# Designing a minibinder against HmrR

The target is the HTH-type transcriptional regulator HmrR from Actinomycetes.

Target sequence: MTENTANQAATTWTVGEMAERVGVATHVLRHWEDEGLLHPERTAAGYRRYRLDDLVRILAIQHNQRAGMALPEIKAMLDMDNADRHRILEAHLDKLDQLSREIALSRAMTEHALRCRNHDISRCPRFADIVGQVAEEPGHTPDFEQFGVRRDPDGPTA

Starting binder: MSIEEEIVNLLEQYAIQKMRERGYSEEEIEGMRRLFAYLRRKYPDKEALASVALMLVQAFFLN

Predicted complex (target, then binder):
């Protein structure tokens, strides 16, 4: 058994050490505790001691925040006992679906800007395809002609 | 060692610790080590690797 393995199994961190390790201010860790996201142990003197379980949970909170989740959504993600868990997570999936469509449109506009020398969106078939894909929802198909975009500029005039 | 590499090592340590607590066999635990080795080869970008490793640990052990 290596000393490194034993040290990691017994390793704890103060609030200052944990904050430095995960790149947040100490008041952030206290706030997450106040919100019920963290439950660090206390020494006999009352000081917080963070364990490996706490580190992993802190990393998960940070990751989900960067993914656009607010603290109540993160709590629902990480706590199986939350009574509103399904409702909160389904609402988050709806937000993710909307953001994905916005990102796909931005990607298509960026690709067009790089490839089309005259920057004429009405003549780029890829843009029409991407708009259709982004606008597609269950049971909905966009009509590009109602937006003044012709599918074939050399084809028959409507 | 980068911070992202240290995080991935700690995530692997955590996963193995939880598997032992939950009674997984040593063969299953070695499978987890092989999975982390695979992730390190697949994601040479350390930030991407840390994100994927964290998602794996969250899915299997935190909820």
């Amino acid at each position: 058994m290596t000393e490194n393995t034993a040290n990691q199994a017994a390793t704890t961190w103060t609030v200052g050490e944990m904050a430095e390790r995960v790149g947040v201010a100490t008041h952030v860790l206290r706030h997450w505790e106040d919100e019920g996201l963290l439950h660090p142990e206390r020494t006999a003197a009352g000081y917080r001691r963070y364990r490996l379980d706490d580190l992993v949970r802190i990393l998960a909170i940070q990751h989900n925040q960067r993914a656009g989740m607010a603290l109540p959504e993160i709590k629902a993600m990480l706590d199986m006992d939350n009574a509103d868990r399904h409702r909160i997570l389904e609402a988050h999936l709806d937000k993710l679906d909307q953001l994905s469509r916005e990102i796909a449109l931005s990607r298509a506009m960026t690709e067009h800007a790089l490839r089309c020398r005259n920057h004429d969106i009405s003549r780029c078939p890829r843009f029409a395809d991407i708009v259709g894909q982004v606008a597609e929802e269950p049971g909905h198909t966009p009509d590009f002609e109602q937006f003044g975009v012709r599918r074939d500029p050399d084809g028959p005039t409507a | 060692m980068s911070i992202e590499e240290e995080i991935v090592n700690l995530l692997e340590q955590y996963a193995i610790q939880k598997m032992r607590e939950r009674g997984y066999s040593e063969e299953e635990i070695e499978g987890m080590r092989r999975l982390f080795a695979y992730l390190r080869r697949k994601y040479p970008d350390k930030e991407a690797l840390a994100s994927v490793a964290l998602m794996l640990v969250q899915a299997f052990f935190l909820n």

Every structure and binding outcome here is a computed prediction, not a measurement.

## Helix 3 near the target's H63

The first step is M55→H, replacing a binder methionine that lies against the target's H63. The variant is predicted to bind about as tightly as the parent sequence, our best design so far, so the swap is set aside. Histidine keeps the contact and adds a hydrogen bond to it, with no evident benefit.

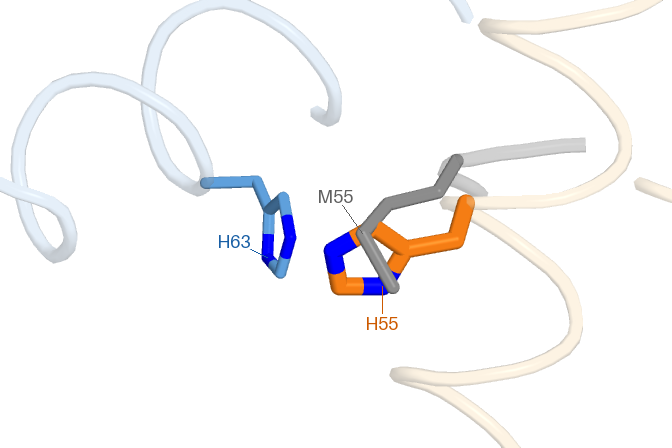
M55→H beside target H63, with the old side chain gray, the new one orange and target residues blue. Dashes in these pictures mark polar contacts in a single prediction; the text follows the consensus of the predictions, so the two can differ.

The binder's S51 only grazes target H63. Following S51→G, the modelled complex is about equally stable, and serine stays. Glycine makes no lasting contact, while binder Q17 picks up a hydrogen bond to target D53. The serine side chain seems to contribute little.

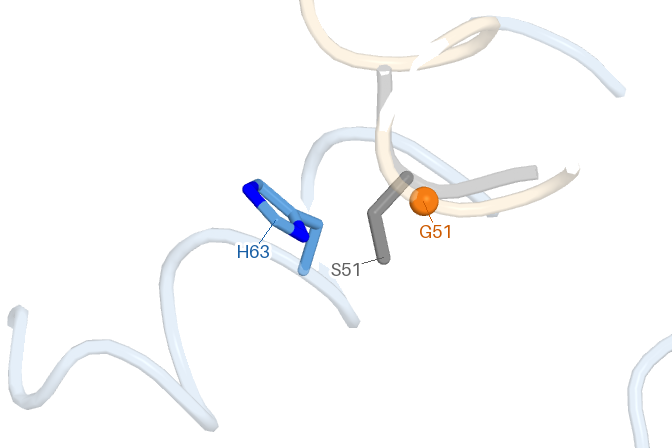
S51→G beside target H63.

## Helix 1 and the binder's tail

L10→Y enlarges a helix 1 residue resting on the target's L52 and L55. The predicted binding call is essentially no change, so leucine remains. Tyrosine touches both and also reaches target W13 and R21, suggesting that there is room for a ring but little reward.

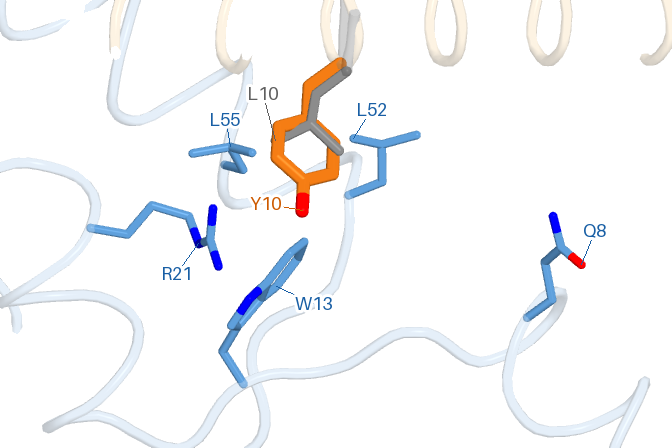
L10→Y with target W13, R21, L52 and L55.

The binder's last residue, N63, brushes target M77, M80 and R85. With N63→L, the complex is predicted to bind more tightly, and this variant becomes the parent sequence. Leucine settles against M77 and its backbone hydrogen-bonds to R85, although binder L10 loses target L55. A nonpolar side chain probably suits the greasy methionine better than an amide does.

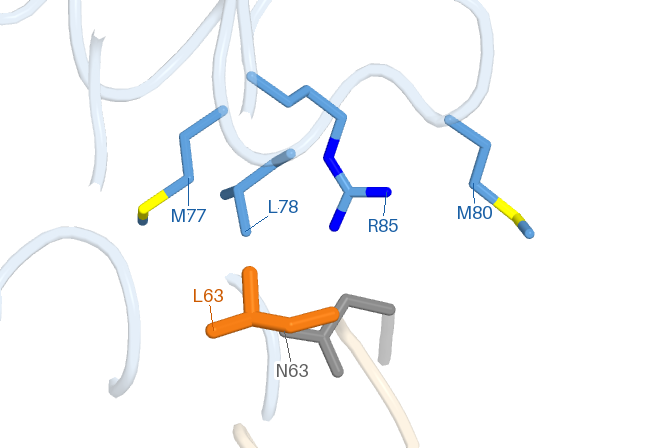
N63→L with target M77, L78, M80 and R85.

Next come Y14→R, Q17→N and K18→H together. Binder Y14 covers target L52, D53 and V56, Q17 skims L52 and D53, and K18 forms a salt bridge with D53. Following these swaps, the computed complex is far less stable, and they are dropped. No reliable binding arrangement emerges. Losing the ring or the salt bridge could matter, but this step cannot separate them.

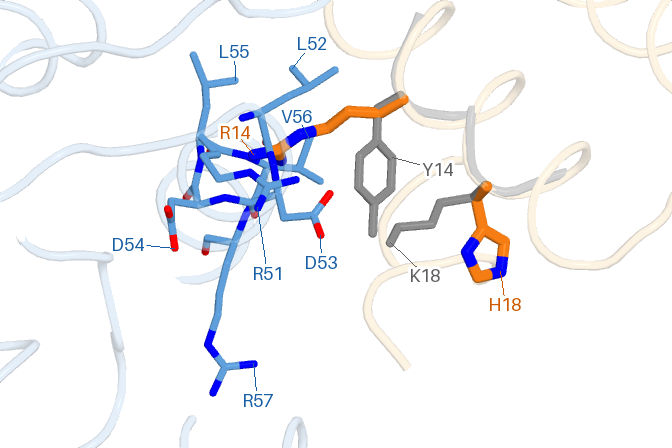
Y14→R and K18→H, laid onto the earlier pose, near target L52, D53 and V56.

L11→F puts a ring where the binder's leucine meets target V56. The predicted call is a large loss, and leucine is retained. The binder can no longer be placed with confidence, perhaps because a rigid phenyl ring is too bulky for this spot.

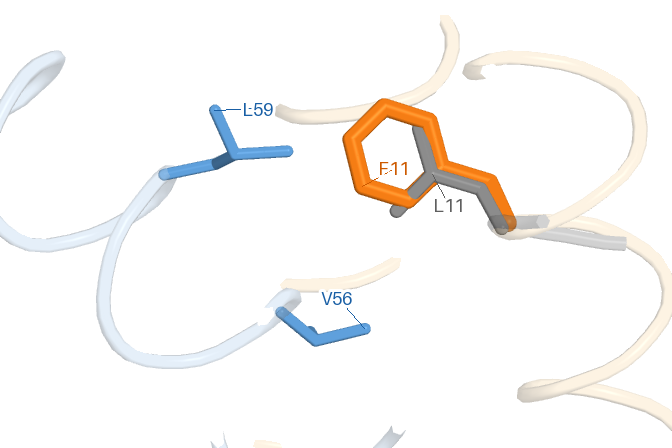
L11→F near target V56 and L59.

## The middle of helix 3

This step combines N9→D, S51→R and L54→I. Binder N9 and S51 make no consistent target contact, while L54 sits against target L59 and H63. The variant is expected to bind more tightly than the parent sequence and takes its place. In the binder, R51 now leans on target R66, I54 meets target L59 and A60, L11 gains target L59, and D9 stays out of contact. Better nonpolar packing is a plausible explanation, though no single swap can take the credit.

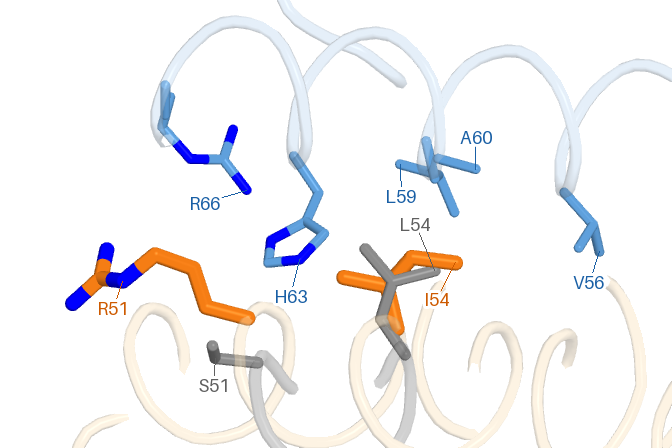
L54→I and S51→R with target V56, L59, A60, H63 and R66.

M55→K returns to the binder methionine against target H63. Following this swap, the modelled complex is much less stable, so methionine stays. Lysine still touches H63, but binder I3 loses target R21 and binder L63 loses its hydrogen bond to target R85. Since histidine was tolerated earlier, the trouble may be the full positive charge.

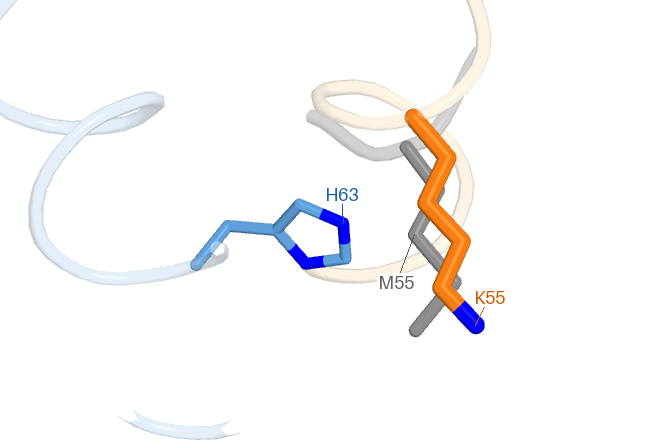
M55→K beside target H63.

## Around the target's L52 and V56

E6→I, R51→S and L62→F alter binder residues that, respectively, form a salt bridge with target R21, lean on target R66 and touch target V56. The predicted call is a heavy loss, and none is kept. With no dependable pose to inspect, the responsible swap is unknown.

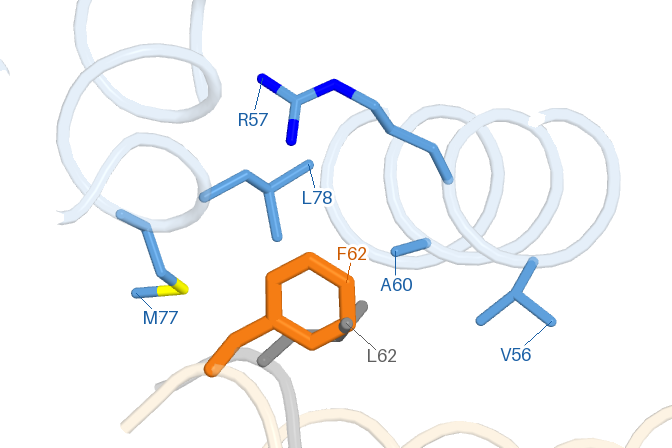
L62→F near target V56, A60, M77 and L78.

L10→I reshapes the binder leucine now lying against target W13 and L52. The variant is predicted to bind far less tightly than the parent sequence and is discarded. Isoleucine touches target L55 instead, and binder Q13 loses target L52. Tyrosine was acceptable here, so branching close to the backbone may be the problem, as it restricts side-chain placement in a helix.

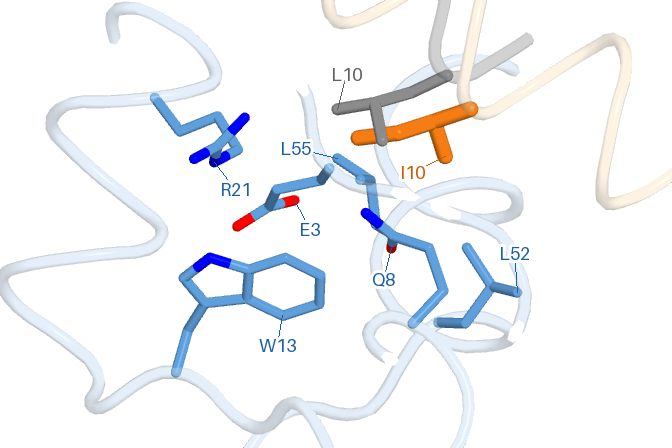
L10→I with target W13, R21, L52 and L55.

Now L10→F, R51→L and L62→A replace binder residues touching target W13 and L52, R66, and V56, respectively. Following these swaps, the computed complex is far less stable, and the parent sequence stands. The binder shifts: F10 meets target L52, D53 and V56, L51 meets target H63, and A62 meets target M80. Helix 1 gives up target R21 and its I7 leaves target L59, so the new contacts apparently fail to replace the old.

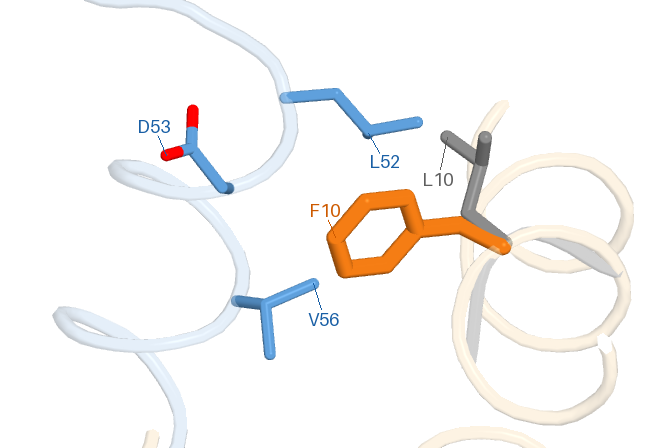
L10→F near target L52, D53 and V56, with the old binder laid onto the new pose.

L62→N changes only the binder leucine against target V56. The predicted call is a large loss, so leucine stays. The pose moves, asparagine ends up by target M80, and binder L63 loses both target M77 and R85. Leucine's nonpolar contact may help hold the tail in place.

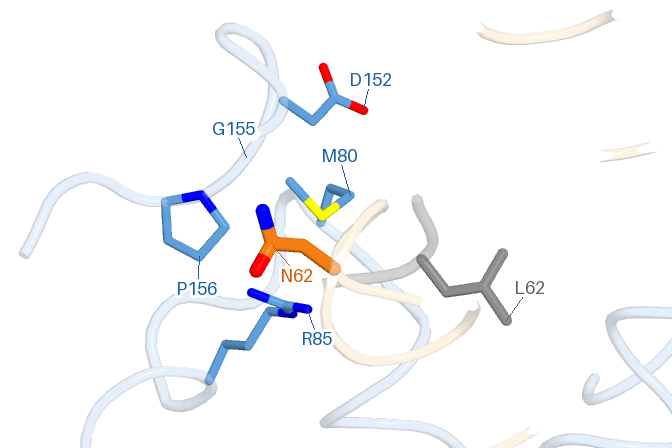
L62→N near target M80 and R85, with the old binder laid onto the new pose.

## Polar contacts and the C-terminal end

K18→P, Q58→Y and L63→F come together. Binder K18 now only grazes target D53, Q58 hydrogen-bonds to target N64, and L63 contacts target M77 and R85. The variant is expected to bind much less tightly than the parent sequence and is dropped. Its placement is uncertain. Proline can disrupt a helix and either ring might crowd the interface, but these effects are not separated.

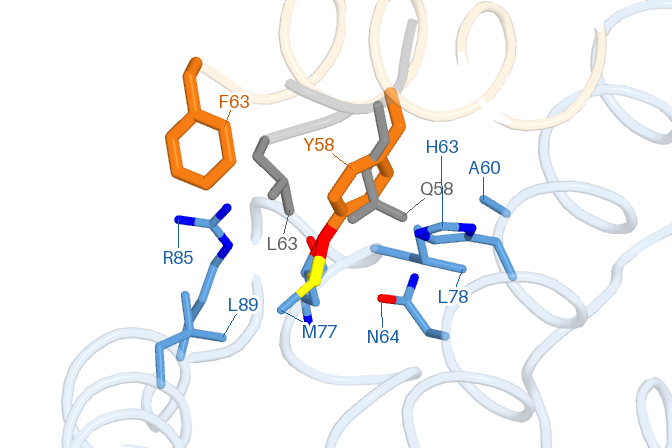
Q58→Y and L63→F near target H63, N64, M77 and R85.

E6→Q removes the charge from the binder's salt bridge to target R21. Following this swap, the modelled complex is about as stable, and glutamate is retained. Glutamine hydrogen-bonds to the same arginine, suggesting that a neutral polar partner is enough.

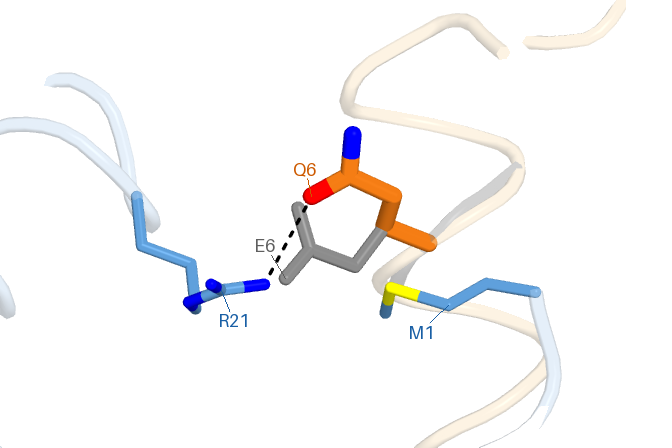
E6→Q near target R21, with the old binder laid onto the new pose.

L62→R places a long, charged side chain where the binder meets target V56. The predicted call is a large loss, and the swap is rejected. Arginine goes to target M80, while binder L63 trades target M77 for V56. As with asparagine, a polar group seems unable to fill leucine's role.

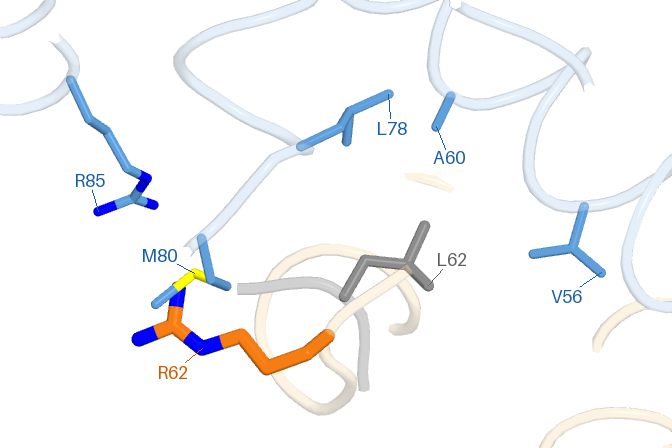
L62→R with target V56, M80 and R85.

Y14→E, Q17→L and L63→W change the binder's ring over target L52, D53 and V56, its light touch on L52 and D53, and its tail contact with target M77 and R85. The variant is predicted to bind far less tightly than the parent sequence, which is kept. No trustworthy pose results. Glutamate might repel D53, or tryptophan might be too large; neither is tested alone.

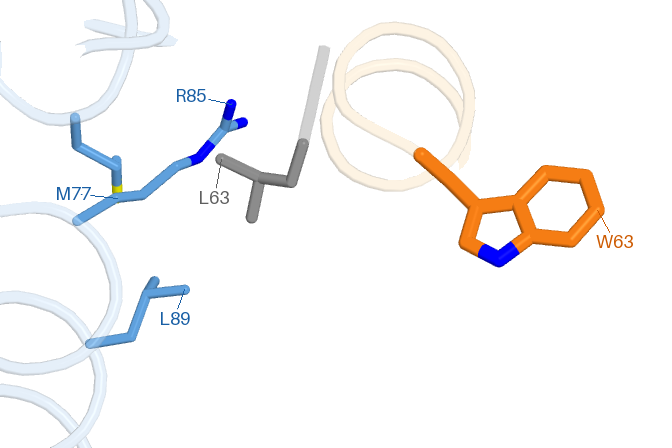
L63→W, laid onto the earlier pose, near target M77, R85 and L89.

## Along helix 3 to the tail

V57→A trims a binder residue that scarcely reaches target V56. Following this swap, the computed complex is less stable, so valine remains. Alanine makes no lasting contact, the pose shifts, binder I54 loses target A60, and binder L62 loses target V56. Valine may support the neighbors that do the packing.

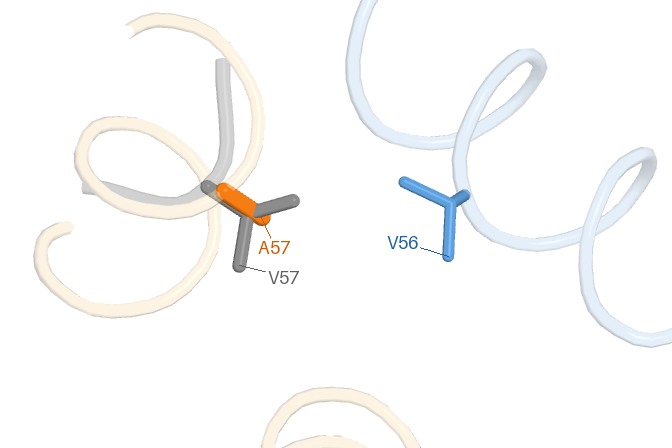
V57→A near target V56.

F60→A removes a binder ring with no consistent target contact. The predicted call is a gain, and this variant becomes the parent sequence. Alanine stays off the target too, so the contacts do not explain the result. Its preference for helices is one possibility.

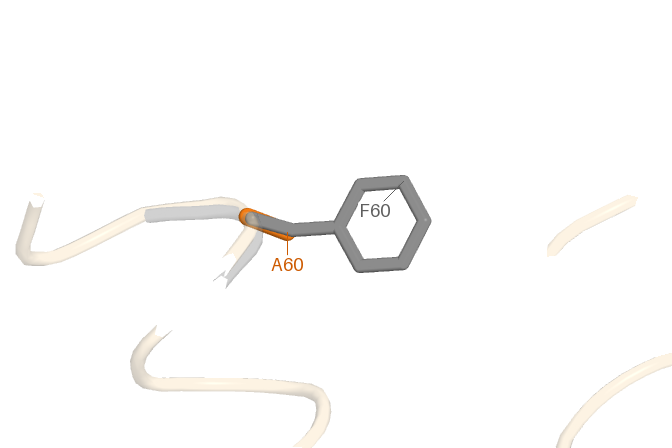
F60→A, with no target residue close enough to draw.

E6→T, R51→S and L63→Y alter the binder's salt bridge to target R21 and its contacts with target R66 and M77. The variant is expected to bind far less tightly than the parent sequence and is not kept. In the binder, T6 loses contact, S51 only skims target H63, and Y63 retains target M77, while I7 and L10 now touch target R21. The lost polar partner for R21 may contribute, but the swaps cannot be judged separately.

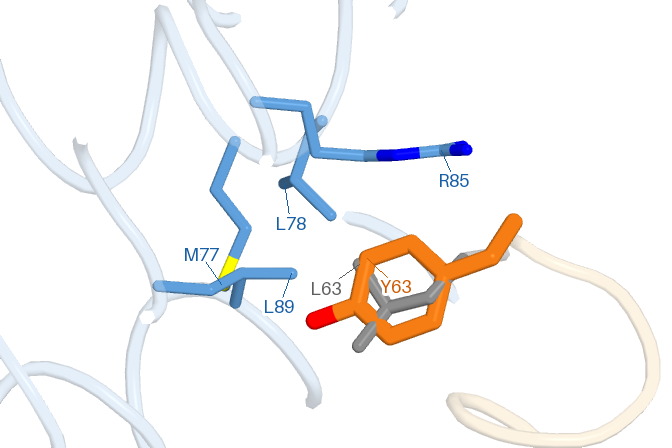
L63→Y with target M77, L78, R85 and L89.

## What HmrR wants from a binder

The best design carries N9→D, S51→R, L54→I, F60→A and N63→L. It has a confidently modelled interface and is predicted to bind far better than the starting binder.

Final binder: MSIEEEIVDLLEQYAIQKMRERGYSEEEIEGMRRLFAYLRRKYPDKEALARVAIMLVQAAFLL

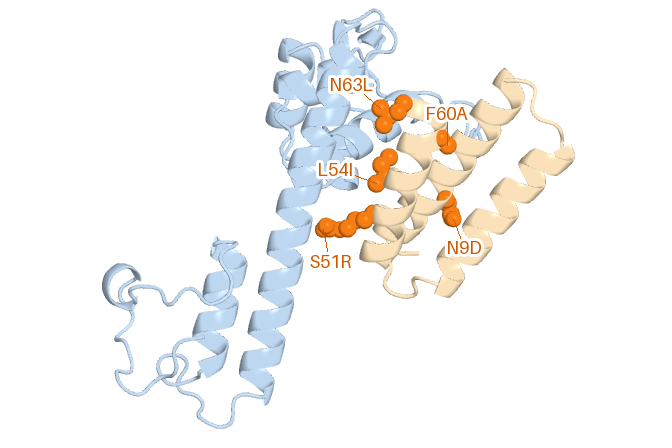
The final complex, with the target pale blue, the binder pale orange and side chains changed from the start as orange spheres.

The predictions favor nonpolar coverage of the target's L52, L55, V56, L59 and A60, supplied by binder I7, L10, L11, Y14, I54 and L62. Shape matters: binder position 10 accepts leucine or tyrosine but fares badly with isoleucine, and position 11 prefers leucine to phenylalanine. At the binder's far end, they favor leucine at 62, leucine at 63 against target M77, valine at 57 and alanine at 60.

Around this core, glutamate or glutamine at binder position 6 suits target R21, and methionine or histidine at 55 suits target H63. Binder K18, R51 and Q58 meet target D53, R66 and N64, respectively, though their individual worth is untested. The predictions argue against lysine at binder position 55 and asparagine or arginine at 62. Aromatic rings at 63 and replacements for Y14 also warrant caution, although they appear only in combined swaps.